The binder covers a mostly helical face of its target, a bacterial type II toxin-antitoxin system RelE/ParE family toxin. Nonpolar side chains lie there among charged and polar ones, with a strand and the toxin's N-terminal loop alongside.

Target sequence: MIDRTKKLPARFYMNPAGRMPVREWILELPQADRHRIGVDIQRVEFGWPIGRPHCAPLGHGLWEVRSALDSSRIARVIFCMGEGHMILLHGFIKKTQKTPQTDIDLALKRKKEVS

Starting binder: QDDPGDFFDNYFMASEILSEYLSGKSPSKKKLSKKEIKALLKFVKWAMKNNPEQKKFWSLAYKVLKKLLKR

Co-folded model of the target and the binder:
């Protein structure tokens, strides 16, 4: 018997053209950034439910994974839940304390597509 | 620090392979060549040591990848 299930396995949002914007975005980042983000997503997958500072609710069925990067940058990956997965909707790096509304709006649009 | 590969890409690749294997679906032979499987095995051995919180996951990934290499 193989014994390992993630508490909330990640799935990348796929647009109608078959592309995965979050995955593509992460792969364009420097290796150190990709490493940190990958570890933080893994932490949520195996540790869900998990709170601040790693994961925070944004409202409207959205959460974000936060990754502290070099030079005081913060990577944020917005997700929703569907079909037993955390569906990774949108990722960005901004220094602001509050998640900008434009990023939330994009994630909400994508959430409606997968709902 | 001998990082044999990209953690992000290798972790999610290993995750997909395990998910397919555990679900009983036919593994996709077009997804990884023998060379790619060997490279991922090298990363998995590194990860057992450097990501010990998830050692069970990596140990299972190792076993499955070894089986795929034998085909």
């Amino acid at each position: 018997m193989i014994d390992r299930t993630k508490k909330l396995p990640a799935r990348f949002y796929m647009n109608p053209a078959g592309r995965m914007p979050v995955r593509e975005w992460i792969l364009e980042l420097p290796q150190a950034d990709r490493h940190r983000i990958g570890v933080d997503i893994q932490r949520v997958e195996f540790g869900w439910p998990i709170g601040r500072p790693h994961c925070a609710p944004l409202g409207h069925g959205l959460w974000e994974v936060r990754s502290a990067l070099d030079s005081s940058r913060i990577a944020r990956v917005i997700f929703c839940m569907g079909e037993g997965h955390m569906i990774l909707l949108h990722g960005f790096i901004k220094k602001t304390q509050k998640t900008p509304q434009t990023d939330i709006d994009l994630a909400l649009k994508r959430k409606k597509e997968v709902s | 620090q001998d990082d044999p590969g990209d953690f992000f890409d290798n972790y999610f690749m290993a995750s997909e392979i395990l998910s397919e294997y555990l679900s009983g679906k036919s593994p996709s032979k077009k997804k990884l060549s023998k060379k790619e499987i060997k490279a991922l095995l090298k990363f998995v051995k590194w990860a057992m040591k450097n990501n010990p919180e998830q050692k069970k996951f990596w140990s299972l990934a190792y076993k499955v990848l070894k089986k795929l290499l034998k085909r």

The binder's first helix lies across this face, while a later loop and its third helix approach target Phe46. All structures and outcomes here are computed predictions, not measurements. Each variant is compared with the baseline, the best design up to that point.

## Variant 1

D3E/D9R/Y11M changes Asp3, which grazes target Gln31 and His35; Asp9, which forms a salt bridge with target Arg23; and Tyr11, which hydrogen-bonds to target Lys6 and Glu45 and rests against Gln42 and Phe46. The predicted effect is strongly negative, and the binder cannot be placed reliably. Arginine may repel target Arg23, and methionine lacks tyrosine's ring and hydroxyl, but these effects cannot be separated.

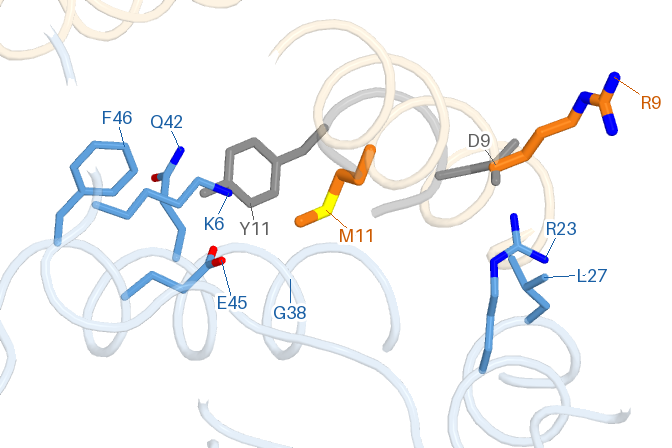
Y11M and D9R overlaid on the earlier pose near target Lys6, Arg23 and Glu45, with old side chains gray, new ones orange and target residues blue. The close-ups each come from a single predicted structure, whose polar contacts are dashed; the text counts only contacts that most of the models share.

## Variant 2

Q54Y replaces a loop glutamine lying against target Gln42 and Phe46. The swap is predicted to improve binding and enters the baseline. Tyr54 keeps both neighbors and reaches target Ile2, while binder Glu53 and Lys56 also meet the target's N-terminus. An aromatic ring probably offers Phe46 more nonpolar surface than an amide does.

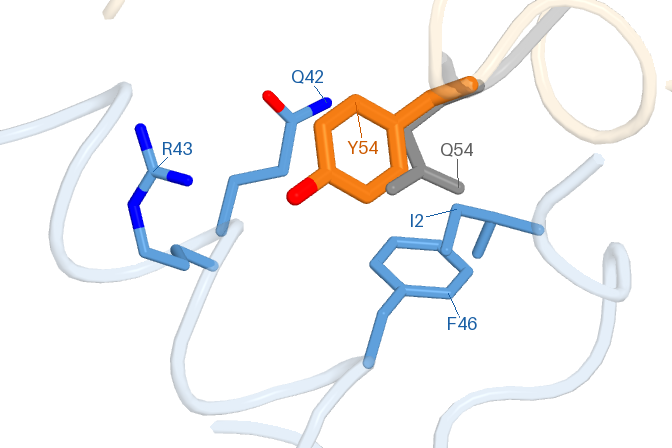
Q54Y with target Ile2, Gln42 and Phe46.

## Variant 3

D9E/K29I/N51Q alters Asp9, the partner of target Arg23; Lys29, which has no lasting target contact; and Asn51, hydrogen-bonded to target Gln42. This variant is more likely to bind, by the model, and becomes the baseline. Glu9 trades the salt bridge for contact with target Leu27, Gln51 keeps the hydrogen bond, and Ile29 stays clear. Binder Phe57 gains target Lys6, while several recent N-terminal contacts disappear. The contacts give no clear explanation for the gain.

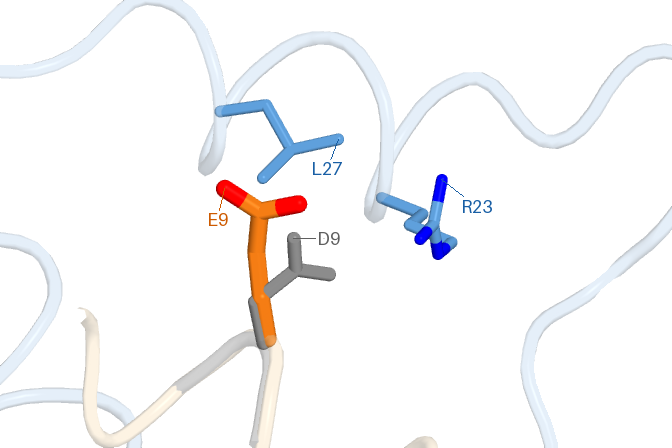
D9E with target Arg23 and Leu27.

## Variant 4

Q1D/M13E/A39K changes three residues that make no persistent contact with the target. Predicted binding is essentially unchanged, so the baseline stands. The replacements also stay off the target, which probably explains the indifference, although binder Leu22 picks up target Met1.

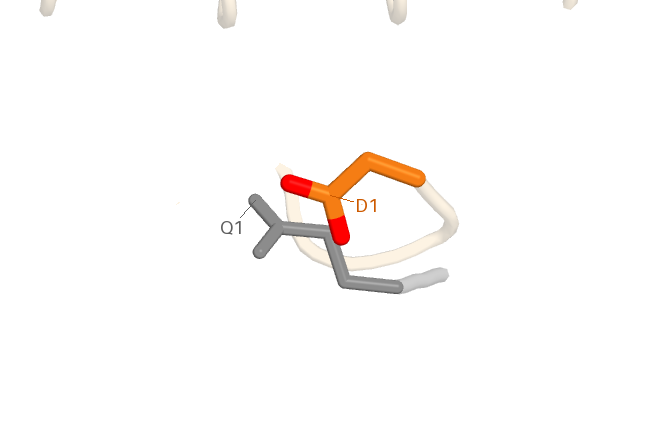
Q1D, with the old binder overlaid on the new pose and no target residue near enough to draw.

## Variant 5

Q1D/D2K/D3V rewrites the binder's N-terminus, where only Asp3 brushes the target, at Gln31 and His35. The combination is computed to be favorable, and all three swaps carry forward. Val3 settles against target His35, while Asp1 and Lys2 remain free. That nonpolar contact is a plausible cause, though it is not tested alone.

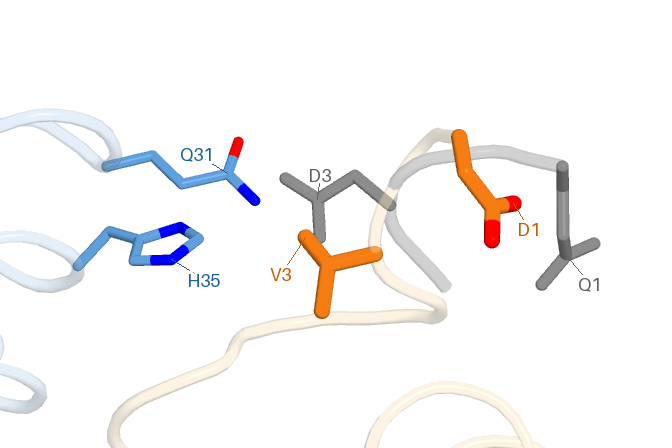
D3V and Q1D with target Gln31 and His35.

## Variant 6

S15E/L22N/F57D replaces Ser15, hydrogen-bonded to target Lys6; Leu22, against target Met1 and Asp3; and Phe57, against target Thr5, Lys6 and Phe46. The swaps are predicted to impair binding and are dropped. Yet polar contacts multiply: Glu15 pairs with target Arg4 and Lys6, Asn22 bonds to the target's Ile2 backbone, and Asp57 engages target Arg4 and Thr5. Polar groups must shed water to pair up, so these contacts may not repay the lost nonpolar packing.

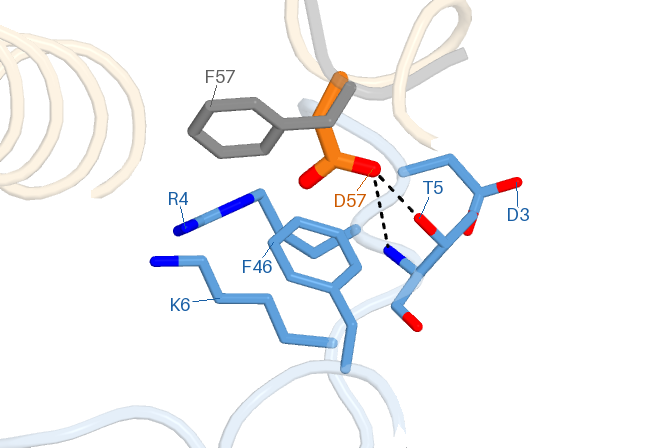
F57D with target Arg4, Thr5, Lys6 and Phe46.

## Variant 7

F7K/Y11W/L22E changes Phe7, which covers target His35, Gly38 and Val39; Tyr11, bonded to target Lys6 and Glu45; and Leu22, beside target Met1 and Asp3. The model finds this variant far less likely to bind, gives it no dependable placement, and leaves the baseline ahead. Lysine may bring charge onto a largely nonpolar patch, and tryptophan cannot reproduce tyrosine's hydroxyl.

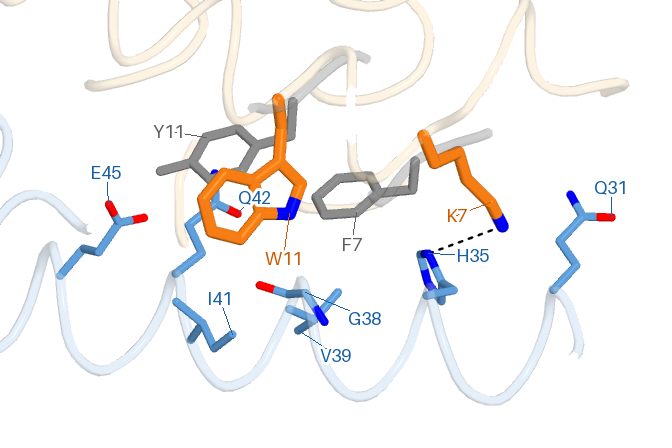
Y11W and F7K with target His35, Gly38, Val39 and Glu45.

## Variant 8

F12D/F57M/L60I alters Phe12, which meets the target's own Phe12 and Ile41; Phe57, against target Thr5, Lys6 and Phe46; and Leu60, currently off the target. The predicted effect is negative, and the baseline holds. Asp12 exchanges its nonpolar partners for a salt bridge to target Arg23, Met57 keeps the same neighbors, and Ile60 skims target Thr5. Losing one or both aromatic rings is the likely cost.

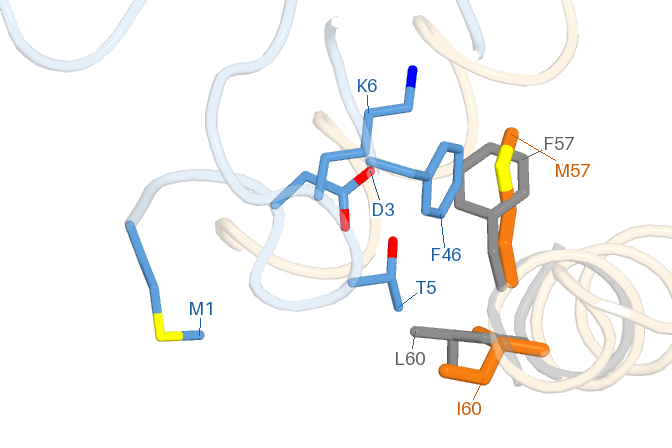
F57M and L60I with target Thr5, Lys6 and Phe46.

## Variant 9

F7M/L22K/Y54H replaces Phe7, over target His35, Gly38 and Val39; Leu22, by target Met1 and Asp3; and Tyr54, against target Gln42 and Phe46. The set is computed to be highly unfavorable and is discarded. Met7 loses target Gly38, His54 loses target Gln42, Lys22 only grazes target Asp3, and binder Val3 leaves target His35. Thinner packing at several sites probably adds up.

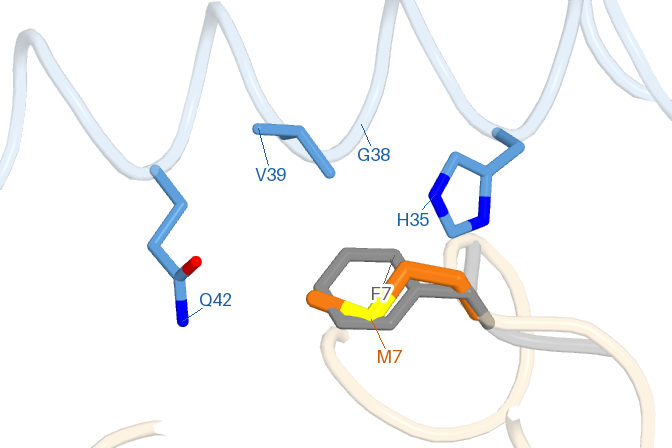
F7M with target His35, Gly38 and Val39.

## Variant 10

D6P/F7E/Y11T changes Asp6, salt-bridged to target Arg34; Phe7, over target Gly38 and Val39; and Tyr11, bonded to target Lys6 and Glu45. These swaps are predicted to impair binding severely, leaving no trustworthy pose, and none is kept. Proline cannot form the salt bridge, glutamate is a poor substitute for a nonpolar ring, and threonine is probably too short to reach tyrosine's partners.

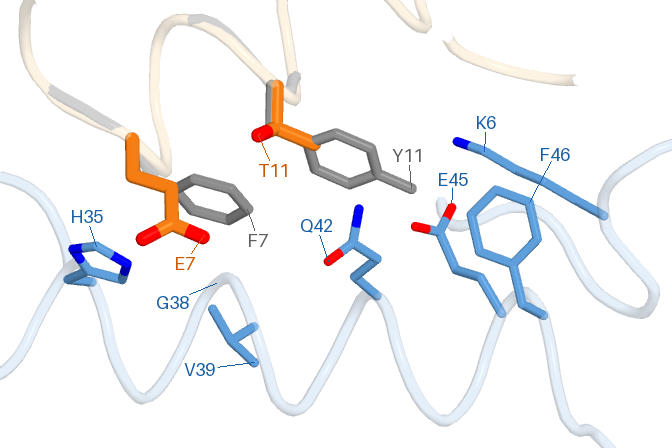
Y11T and F7E overlaid on the earlier pose near target Lys6, His35, Val39 and Glu45.

## Variant 11

F8S/L22H/L60A alters Phe8, nestled among target Phe12, Arg23, Ile26, Leu27 and Arg34; Leu22, by target Met1 and Asp3; and the noncontacting Leu60. By the model, the variant is less likely to bind than the baseline, which stays. Ser8 hydrogen-bonds to the target backbone at Arg34 and Gly38, His22 meets target Ile2, and Ala60 remains clear. Binder Phe12 and Glu16 reach target Ile26 and Arg23, respectively, but apparently cannot compensate for the missing ring.

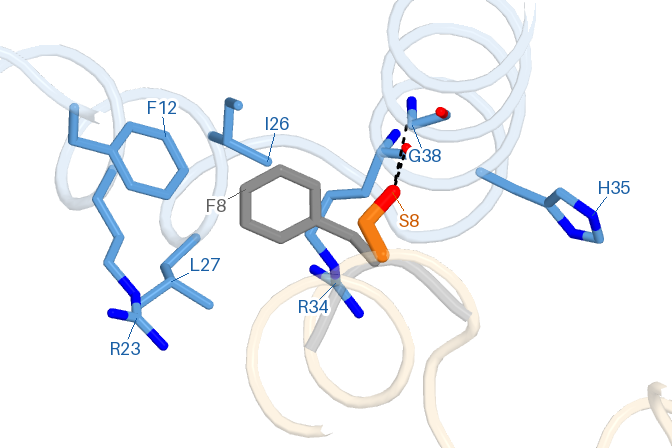
F8S with target Phe12, Ile26, Leu27, Arg34 and Gly38.

## Variant 12

V3S/F8Y/E9R replaces Val3, against target His35; Phe8, in the pocket around target Ile26; and Glu9, against target Leu27. The predicted effect is sharply negative, so the baseline remains. Ser3 lets go of the target, Tyr8 loses target Arg23, and Arg9 keeps Leu27 but sits near target Arg34. Charge repulsion would fit both variants carrying Arg9, and a hydroxyl may also suit the pocket poorly.

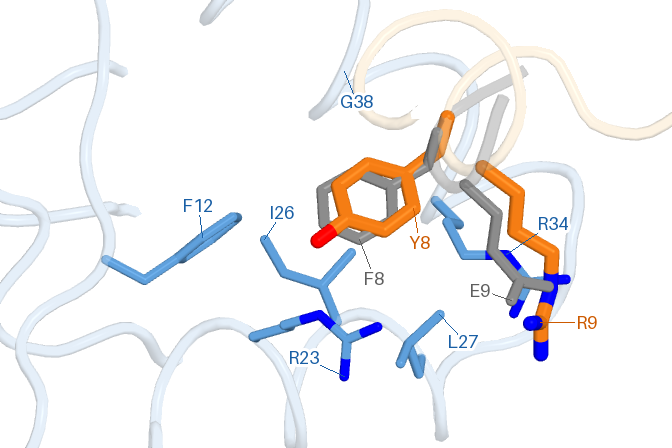
F8Y and E9R with target Arg23, Ile26, Leu27 and Arg34.

## Variant 13

F57Q changes only the ring lying against target Thr5, Lys6 and Phe46. It is computed to be unfavorable and is not adopted. Gln57 retains just Phe46. With the aspartate and methionine variants, this isolated swap suggests that a broad ring best spans the target's N-terminal loop and helix.

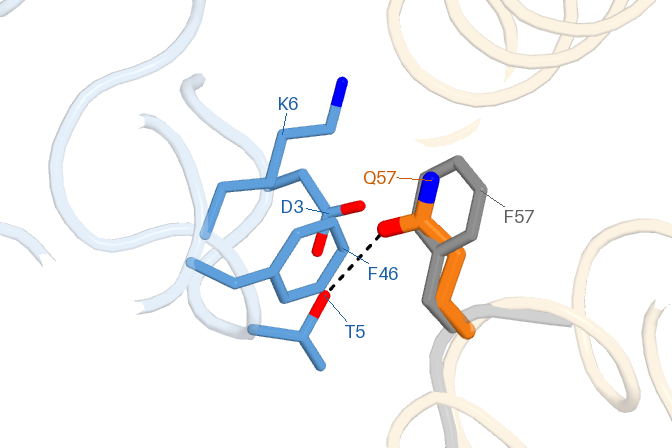
F57Q with target Thr5, Lys6 and Phe46.

## Variant 14

F7W/L22A/P27K alters Phe7, over target His35, Gly38 and Val39; Leu22, by target Met1 and Asp3; and Pro27, away from the target. The predicted effect is neutral, and the baseline is retained. Trp7 keeps the patch and adds target Gln42, Ala22 skims the target's N-terminus, and Lys27 stays clear. Binder Val3 and Phe8 lose target His35 and Arg23, respectively. Position 7 seems to accept another aromatic, and Leu22 looks dispensable, unless gains and losses cancel.

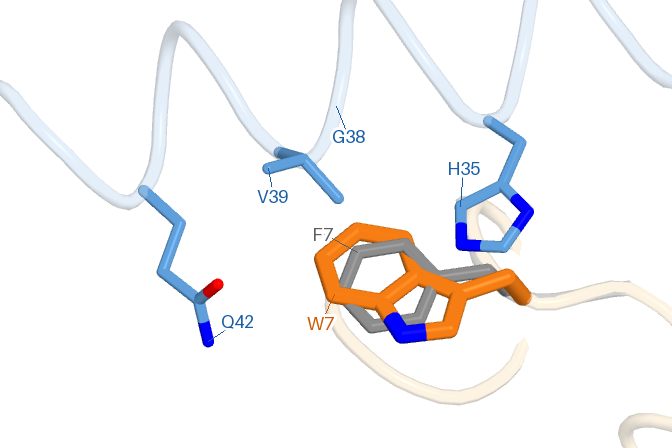
F7W with target His35, Gly38, Val39 and Gln42.

## Variant 15

D6E lengthens the acid that pairs with target Arg34. The swap is predicted to impair binding, so Asp6 stays. Glu6 preserves the salt bridge and adds target Gln31, so the contacts do not explain the decline. Perhaps the longer, more flexible side chain costs more to hold in place.

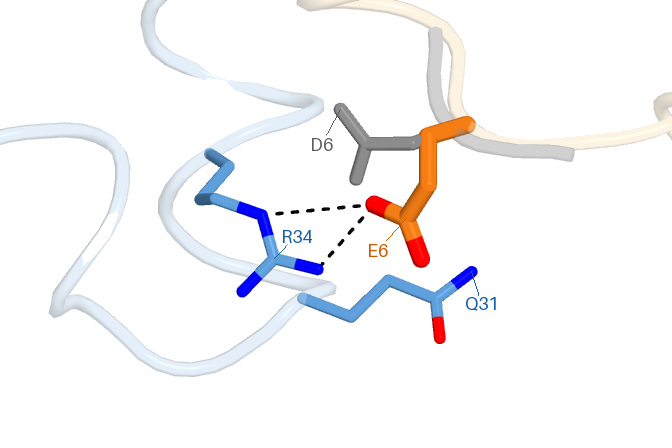
D6E with target Gln31 and Arg34.

## Variant 16

F8W/F12I/L18Y changes Phe8, in the pocket around target Ile26; Phe12, against target Phe12 and Ile41; and Leu18, which grazes target Asp3. The variant is much less likely to bind, by the model, and is set aside. Trp8 gives up target Arg23 and Leu27 for Gly38 and Ile41, Ile12 loses target Ile41, and Tyr18 still only grazes Asp3. The larger ring may fit poorly while its smaller neighbor covers less.

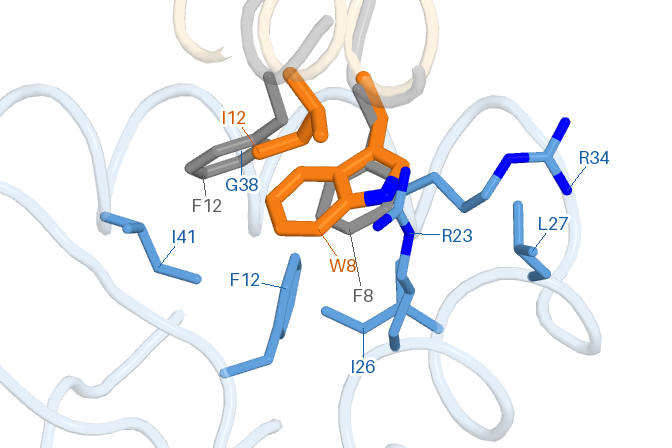
F8W and F12I with target Phe12, Ile26, Leu27 and Ile41.

## What this target wants

The best design is variant 5, carrying Q1D/D2K/D3V/D9E/K29I/N51Q/Q54Y. It is predicted to bind far better than the start, with a confidently modelled interface.

Final binder: DKVPGDFFENYFMASEILSEYLSGKSPSIKKLSKKEIKALLKFVKWAMKNQPEYKKFWSLAYKVLKKLLKR

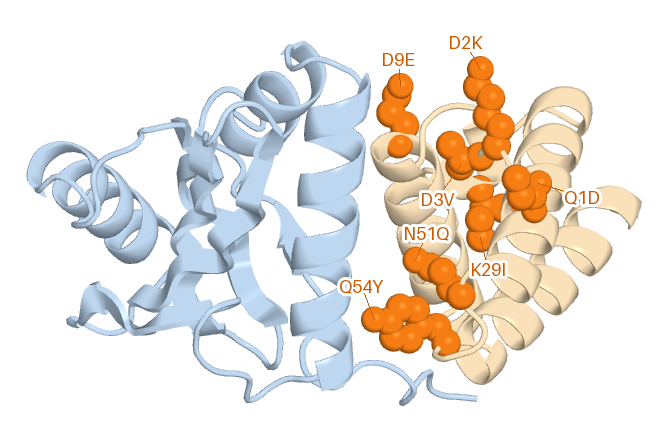
The final complex, with the target pale blue, the binder pale orange and side chains that differ from the start as orange spheres.

The predictions favor an aromatic core on the binder's first helix: phenylalanine or tryptophan at 7 over target His35, Gly38 and Val39; Phe8 in the pocket around target Ile26 and Leu27; Phe12 against target Phe12 and Ile41; and Tyr11 bonding to target Lys6 and Glu45. These preferences are inferred from combined swaps.

Single swaps support Tyr54 and Phe57 around target Phe46, and the short acid Asp6 opposite target Arg34. More tentatively, the model favors nonpolar Val3 beside target His35, an acid at 9, and an amide at 51 for target Gln42. It disfavors arginine at 9, smaller or larger replacements for Phe8, and trading aromatic packing for extra salt bridges or hydrogen bonds.